# Refining a nanobody against a YlxR domain-containing protein

The nanobody's modelled footprint on this YlxR domain-containing protein covered a serine-bearing helical turn, a neighbouring patch of leucine and proline, and the end of the C-terminal helix.

Target sequence: MDPVRTCIGCRSRAPRSSLLRVVAQQSRVLADTSAVLPGRGAWLHPTLECLRLAQRRRAFGRALRVTGELDTSDLENRLNG

Starting nanobody: QVQLQESGGGLVQAGGSLRLSCAASGRTSSLLYMGWFRQAPGKEREFVTAIFLNIDFANYADSVKGRFTISRDNAKNTAYLQMNSLKPEDTAVYYCAGDSSASSSYTESPKYWGQGTQVTVSS

Co-folded model of the target and the binder:
Amino acid sequence: MDPVRTCIGCRSRAPRSSLLRVVAQQSRVLADTSAVLPGRGAWLHPTLECLRLAQRRRAFGRALRVTGELDTSDLENRLNG
Amino acid sequence: QVQLQESGGGLVQAGGSLRLSCAASGRTSSLLYMGWFRQAPGKEREFVTAIFLNIDFANYADSVKGRFTISRDNAKNTAYLQMNSLKPEDTAVYYCAGDSSASSSYTESPKYWGQGTQVTVSS
Repeated sequence: MDPVRTCIGCRSRAPRSSLLRVVAQQSRVLADTSAVLPGRGAWLHPTLECLRLAQRRRAFGRALRVTGELDTSDLENRLNG
Repeated sequence: QVQLQESGGGLVQAGGSLRLSCAASGRTSSLLYMGWFRQAPGKEREFVTAIFLNIDFANYADSVKGRFTISRDNAKNTAYLQMNSLKPEDTAVYYCAGDSSASSSYTESPKYWGQGTQVTVSS
């Protein structure tokens, strides 16, 4: 059975396996494609739409429990089609 | 527009393997993901797998995890579905699908669809 998580972008519930795990390291948001990196994670549909929604709502800082600016540019570049 | 063309379907005995291909043509640089759905007679179409083309992320339906593997060859604009340990319940028409839209519905309603290729697994 696949646990359910909420996408921090669109706020929809989805099976965890359908979502990309992200973590914060050194003020950067990193894609954890194998869901193996240590630390607090959050879950996001792997689409620019959900990335942009999470940015607009400042969801990365809240979900990852990090104060200050987070750099999402690496994640954005990887999701840009 | 993007056009998708499946190949590689056929008849195989239970326990066997088959490899499907999906060639994309047209405006392929805009594709964000490619994947596979299947539909058995009298049943609704179901998600099988998808791979995102610009990030190494793939998702699989529970019923095929460990048996099926999706991969891609960006130079050929082609996605592959390796199907191992096939069971009679894998019998279905397999549809390649994809989308260029940033949409959370990639497991339900991609925009682009192939014509389908029949996979039949005999017991």

Residues are numbered sequentially along each chain, without an antibody numbering scheme. All structures and binding effects here were computed, not measured.

At the start, the binder's CDR2 loop made most of the contacts. Its Phe52, Ile55 and Phe57 lay across the patch containing target Leu20 and Pro46, while its Asn59 hydrogen-bonded to target Ser17. From CDR3, Tyr106 met target Ser18 and Ala102 met target Leu48 and Glu49. Every change below was made in the binder, on the best design so far, called the parent.

## Design 1

My read on Ile55Met, Phe57Leu, Asn59Ile and Ala102Gly was a probable loss of predicted affinity. The model could not place this variant reliably, so explanations rest on the parent's contacts. Isoleucine's side chain could not replace Asn59's hydrogen bond to target Ser17, and glycine lacked the methyl group that Ala102 set against target Leu48 and Glu49. Either could have contributed, as could the reshaped hydrophobic pair at 55 and 57.

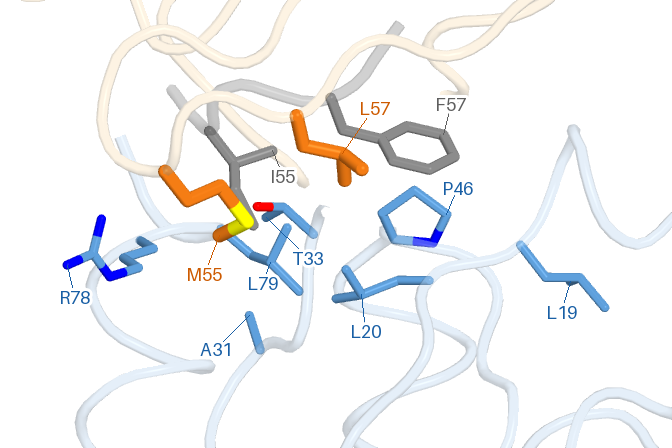
Phe57Leu and Ile55Met near target Leu19, Leu20, Pro46 and Leu79, with old side chains gray, new ones orange and target residues blue. Each close-up shows one of several predicted models, with close polar atoms joined by dashes; the text counts only contacts that most of the models share.

## Design 2

For the variant with Asn54Gly, Ile55Thr, Phe57Gln and Asn59Ser, expected binding was far weaker than the parent's. No dependable pose emerged. Ile55 and Phe57 had both covered target Leu20, and more polar replacements probably suited that greasy surface poorly. Glycine also removed the amide through which Asn54 had bonded to the backbone of target Asn80.

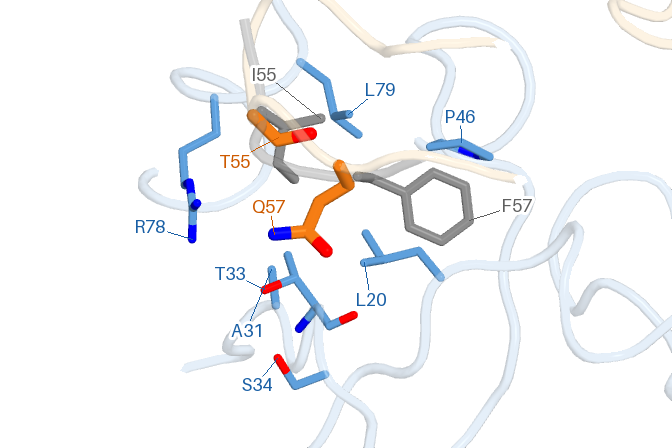
Phe57Gln and Ile55Thr, laid onto the parent's pose, near target Leu20, Pro46, Arg78 and Leu79.

## Design 3

Carrying Phe52Trp, Phe57Leu and Ser103His, the binder was predicted to bind better than the parent. Phe52 had touched only target Pro46. The larger tryptophan also lay against target Ser18 and His45 and hydrogen-bonded to the Ser18 backbone, which phenylalanine's ring cannot do. Leu57 kept only the contact with target Leu20, perhaps leaving room for the tryptophan. His103 reached target Cys10, whereas serine had merely grazed target Thr47 and Glu49.

Nearby, binder Asn54 now bonded to the backbones of target Pro46 and Leu79. Binder Ile55 lost touch with target Leu79, and Tyr106 lost its hydrogen bond to target Ser18. All three changes were carried forward, making this design the parent.

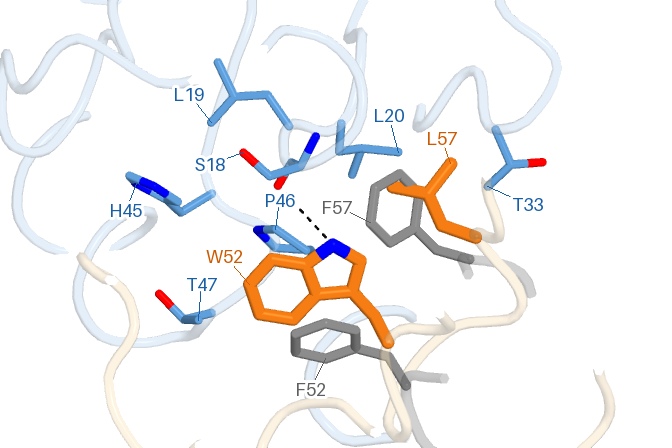
Phe57Leu and Phe52Trp near target Ser18, Leu20, His45 and Pro46.

## Design 4

The predicted affinity conferred by Asn59Ser, Thr107Glu and Ser109Gly trailed the parent's by a wide margin. The variant's position on the target was uncertain. Asn59 had bonded to target Ser17, but serine can form hydrogen bonds too. Thr107 had only brushed target Pro15, and Ser109 had no steady contact. Glycine may have loosened CDR3, though the contacts did not explain the loss.

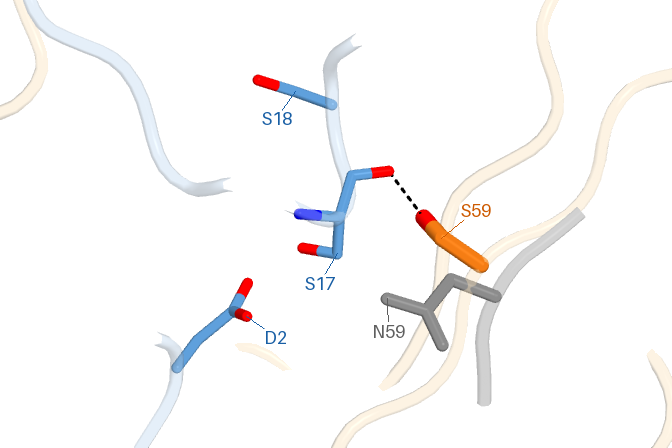
Asn59Ser near target Asp2, Ser17 and Ser18.

## Design 5

Leu57Phe, Tyr106Phe and Thr107Ser read as a probable loss of modelled affinity, with no reliable pose. Phenylalanine had fitted at 57 in the starting binder, but it may have crowded Trp52, which now covered some of the same target surface. The other changes trimmed a hydroxyl from Tyr106, beside target Ser18, and a methyl from the peripheral Thr107.

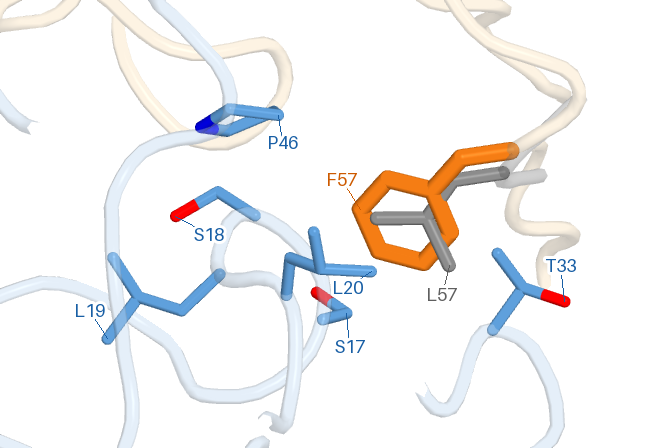
Leu57Phe near target Ser18, Leu19, Leu20 and Pro46.

## Design 6

With Ile55Asn, Tyr106Met and Thr107Ala, we would expect much weaker binding than the parent's. Ile55 had nestled among target Leu20, Thr33, Pro46 and Arg78. An amide gives up favourable contacts with water on entering such a largely nonpolar site, making Ile55Asn a plausible cause. The complex was not modelled with confidence, however, and the CDR3 changes could also have mattered.

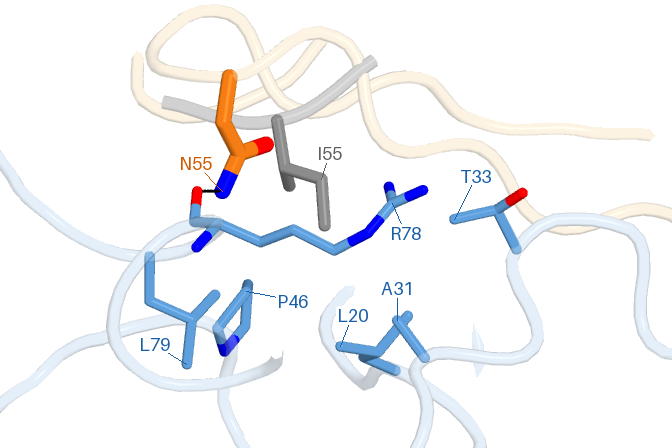
Ile55Asn near target Leu20, Thr33, Pro46 and Arg78.

## Design 7

Bearing Trp52Ala, Ile55Asp, Asn59Leu and Ser105Trp, the binder was predicted to bind far worse than the parent, and its placement was unresolved. Alanine removed the ring that had covered target His45 and Pro46, aspartate brought charge to the site beside target Leu20, and leucine lacked a polar group for target Ser17. Tryptophan also added bulk where Ser105 had skimmed target Pro15. Any of these could have hurt.

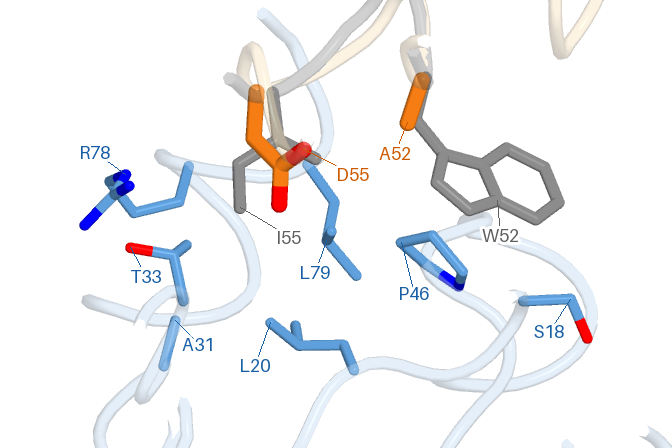
Ile55Asp and Trp52Ala, laid onto the parent's pose, near target Ser18, Leu20 and Pro46.

## Design 8

The computed affinity with Trp52Leu, Asn59Tyr and Ala102Gln fell far short of the parent's. No trustworthy pose was found. Leucine kept position 52 hydrophobic but lacked the flat ring and the donor for the target's Ser18 backbone. Tyrosine and glutamine may have been too large for the spaces beside target Ser17 and Thr47, respectively.

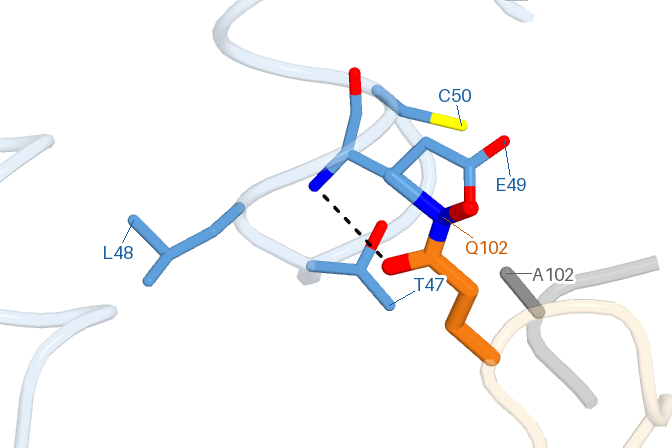
Ala102Gln near target Thr47, Leu48, Glu49 and Cys50.

## Design 9

My reading of Asn54Ser, Asn59Tyr and Ala102Leu was a large predicted loss. Serine was probably too short to bridge the backbones of target Pro46 and Leu79 as Asn54 had, although no firm pose was available to check this. As in Design 8, positions 59 and 102 both grew, so crowding was another possibility.

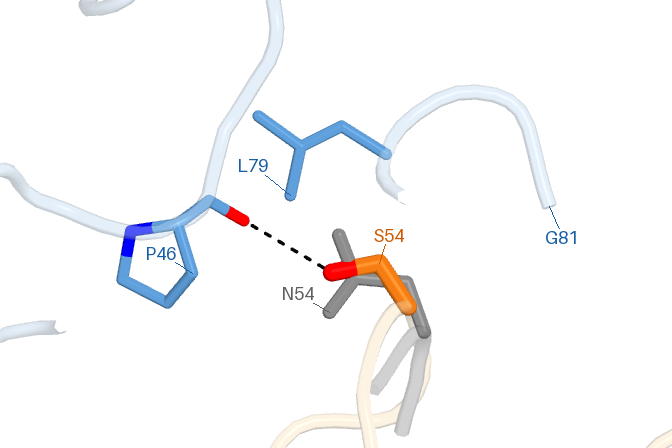
Asn54Ser near target Pro46, Leu79 and Gly81.

## Design 10

For the Leu57Phe, His103Ser, Tyr106Phe and Thr107Ser variant, expected binding was far below the parent's, again without a settled pose. It differed from Design 5 only by His103Ser and fell further. That comparison suggested that histidine helped, at least in this background, perhaps through its contact with target Cys10.

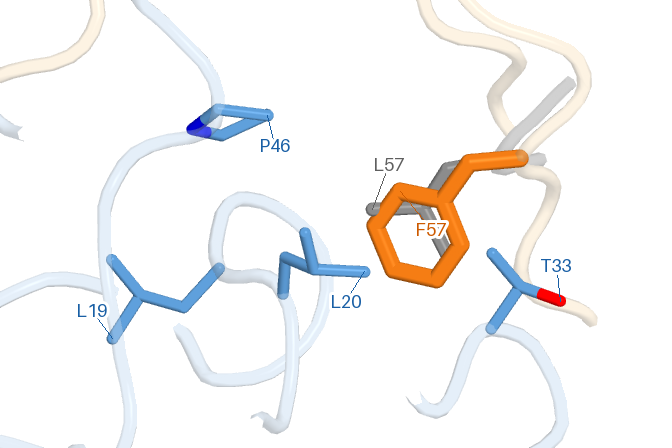
Leu57Phe near target Leu19, Leu20, Thr33 and Pro46.

## Design 11

Carrying Ile55Leu, Leu57Ile, Tyr106Phe and Thr107Ser, the binder was computed to bind much worse than the parent. Its pose was uncertain. Swapping leucine and isoleucine preserved hydrophobicity but moved the branch points of the side chains that had met target Leu20. Design 5 shared the CDR3 changes and lost less, suggesting that shape mattered at this CDR2 pair.

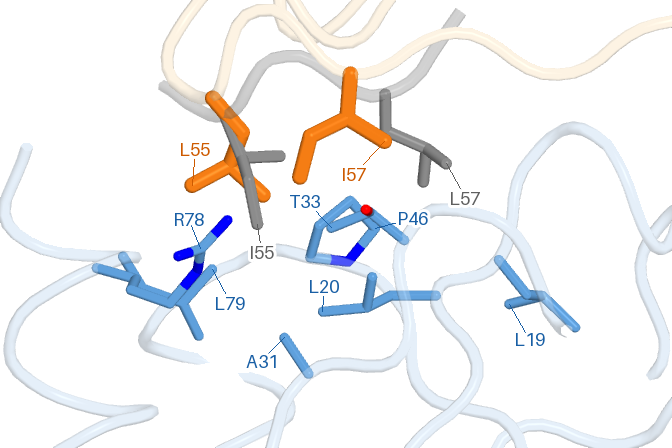
Ile55Leu and Leu57Ile near target Leu19, Leu20, Thr33 and Pro46.

## Design 12

The predicted affinity from Leu57Phe, Asp99Ser and Thr107Ser lagged far behind the parent's, and the model found no convincing placement. Phenylalanine beside Trp52 again accompanied a loss, consistent with crowding near target Leu20. Asp99 had no steady target contact and Thr107 hardly any, so the contacts left the size of the drop unexplained.

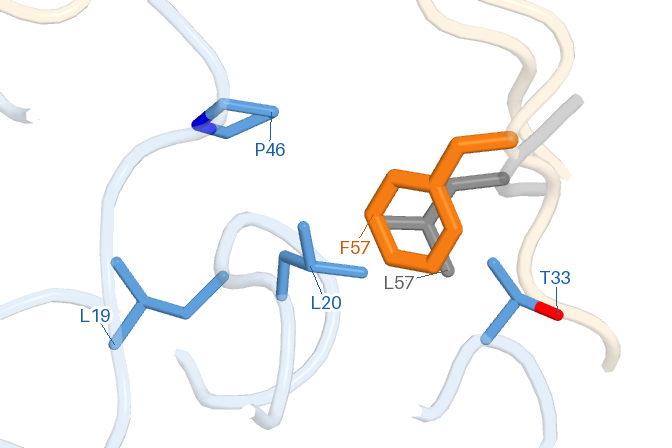
Leu57Phe beside target Leu19, Leu20, Thr33 and Pro46.

## Design 13

Trp52Met, Ile55Leu and Ser105Thr looked like a large loss of predicted affinity. Flexible methionine offered neither tryptophan's broad face for target His45 and Pro46 nor its hydrogen-bond donor. Leucine altered the shape presented to target Leu20, and threonine added a methyl near target Pro15. Without a reliable pose, these explanations stayed tentative.

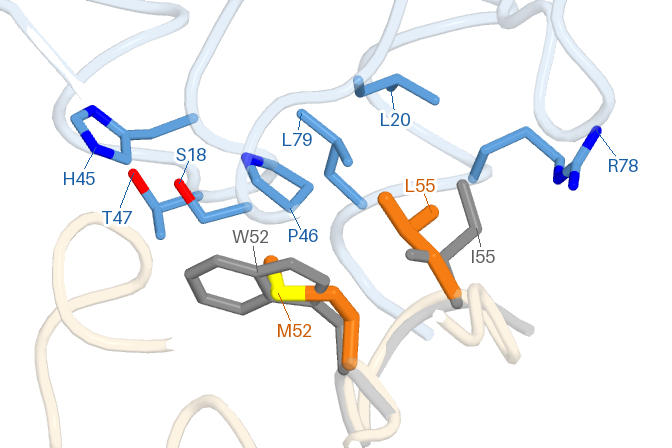
Ile55Leu and Trp52Met, laid onto the parent's pose, near target Ser18, Leu20, His45 and Pro46.

## Design 14

For Trp52Phe, Asn54Ser and Ser105Thr, we would expect binding far weaker than the parent's. The binding geometry was unresolved. Phenylalanine kept an aromatic ring but could not bond to the target's Ser18 backbone, while serine shortened the reach toward target Pro46 and Leu79. Weakening both backbone attachments could account for the result, though Ser105Thr may have contributed.

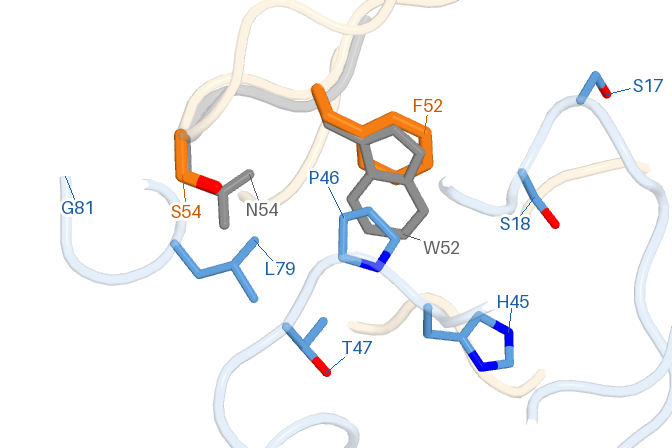
Trp52Phe and Asn54Ser near target Ser18, His45, Pro46 and Leu79.

## Design 15

With Leu32Arg, Ser100Asp, Tyr106Ser and Pro110Met, the binder was predicted to bind better than the parent. In CDR1, Leu32 had rested on target Thr47, whereas arginine only grazed Thr47 and Glu49. Ser106 gave up tyrosine's contact with target Ser18 and just brushed target Pro15. Positions 100 and 110 had no steady target contact before or after.

These contacts did not explain the gain. A positive charge near target Glu49 or a shift in CDR3 shape may have helped. All four changes were carried forward in the new parent.

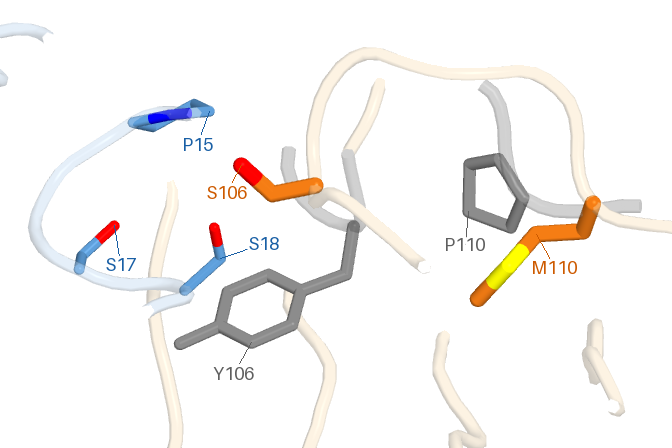
Tyr106Ser and Pro110Met, with target Pro15, Ser17 and Ser18.

## Design 16

The predicted affinity conferred by Asn59Ser, Asp99Ser and Thr107Glu far exceeded the parent's. Ser59 kept asparagine's hydrogen bond and packing with target Ser17 and added bonds to the backbones of target Ser17 and Ser18, perhaps because the shorter side chain allowed a closer fit. Position 99 still had no steady contact, and Glu107 lost threonine's faint touch on target Pro15. Binder His103 gained contact with target Glu49. All three changes were kept.

Asn59Ser and Thr107Glu had also appeared in Design 4, which lost heavily. That design had a different parent and carried Ser109Gly instead of Asp99Ser, so the pair's value evidently depended on the surrounding sequence.

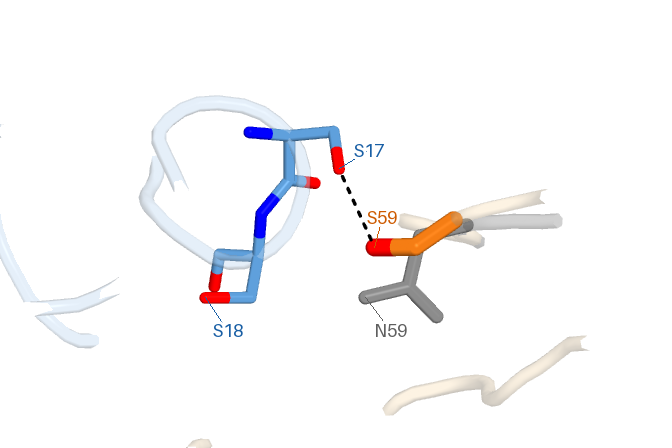
Asn59Ser near target Ser17 and Ser18.

## The resulting nanobody

Design 16 was the best overall, with a confidently modelled interface and predicted binding far stronger than the starting nanobody's. It combined the changes from Designs 3, 15 and 16.

Final sequence: QVQLQESGGGLVQAGGSLRLSCAASGRTSSLRYMGWFRQAPGKEREFVTAIWLNIDLASYADSVKGRFTISRDNAKNTAYLQMNSLKPEDTAVYYCAGSDSAHSSSEESMKYWGQGTQVTVSS

In this complex, binder Arg32 formed a salt bridge with target Glu49, and binder Ser105 hydrogen-bonded to target Ser18 and His45. Framework Asp62, initially close to the like-charged target Asp2, bonded to the backbone of target Met1.

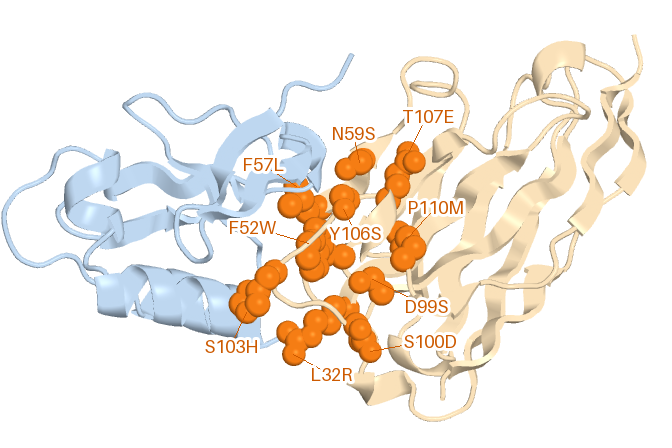
The whole final complex, with the target pale blue, the binder pale orange and side chains that differ from the start as orange spheres.

## What this target wants from a binder

The predictions favored a hydrophobic CDR2 core edged with hydrogen bonds to the target's backbone. At binder position 52 they favored tryptophan, which covered target His45 and Pro46 while bonding to Ser18. Binder Ile55 and Leu57 supplied branched nonpolar side chains for target Leu20, and binder Asn54 supplied an amide for the backbones of target Pro46 and Leu79. Position 59 suited a small polar residue facing target Ser17, with serine preferred in the final background.

Around target Thr47 and Glu49, the favored binder had a small alanine at 102, histidine at 103 and a positive arginine at 32. A small hydroxyl at 105 suited target Ser18 and His45.

The predictions argued against smaller residues at 52 or 54, polar or reshaped side chains at 55, phenylalanine at 57 alongside Trp52, and bulk at 59 or 102. Because changes always came in groups, these preferences describe combinations more securely than individual residues.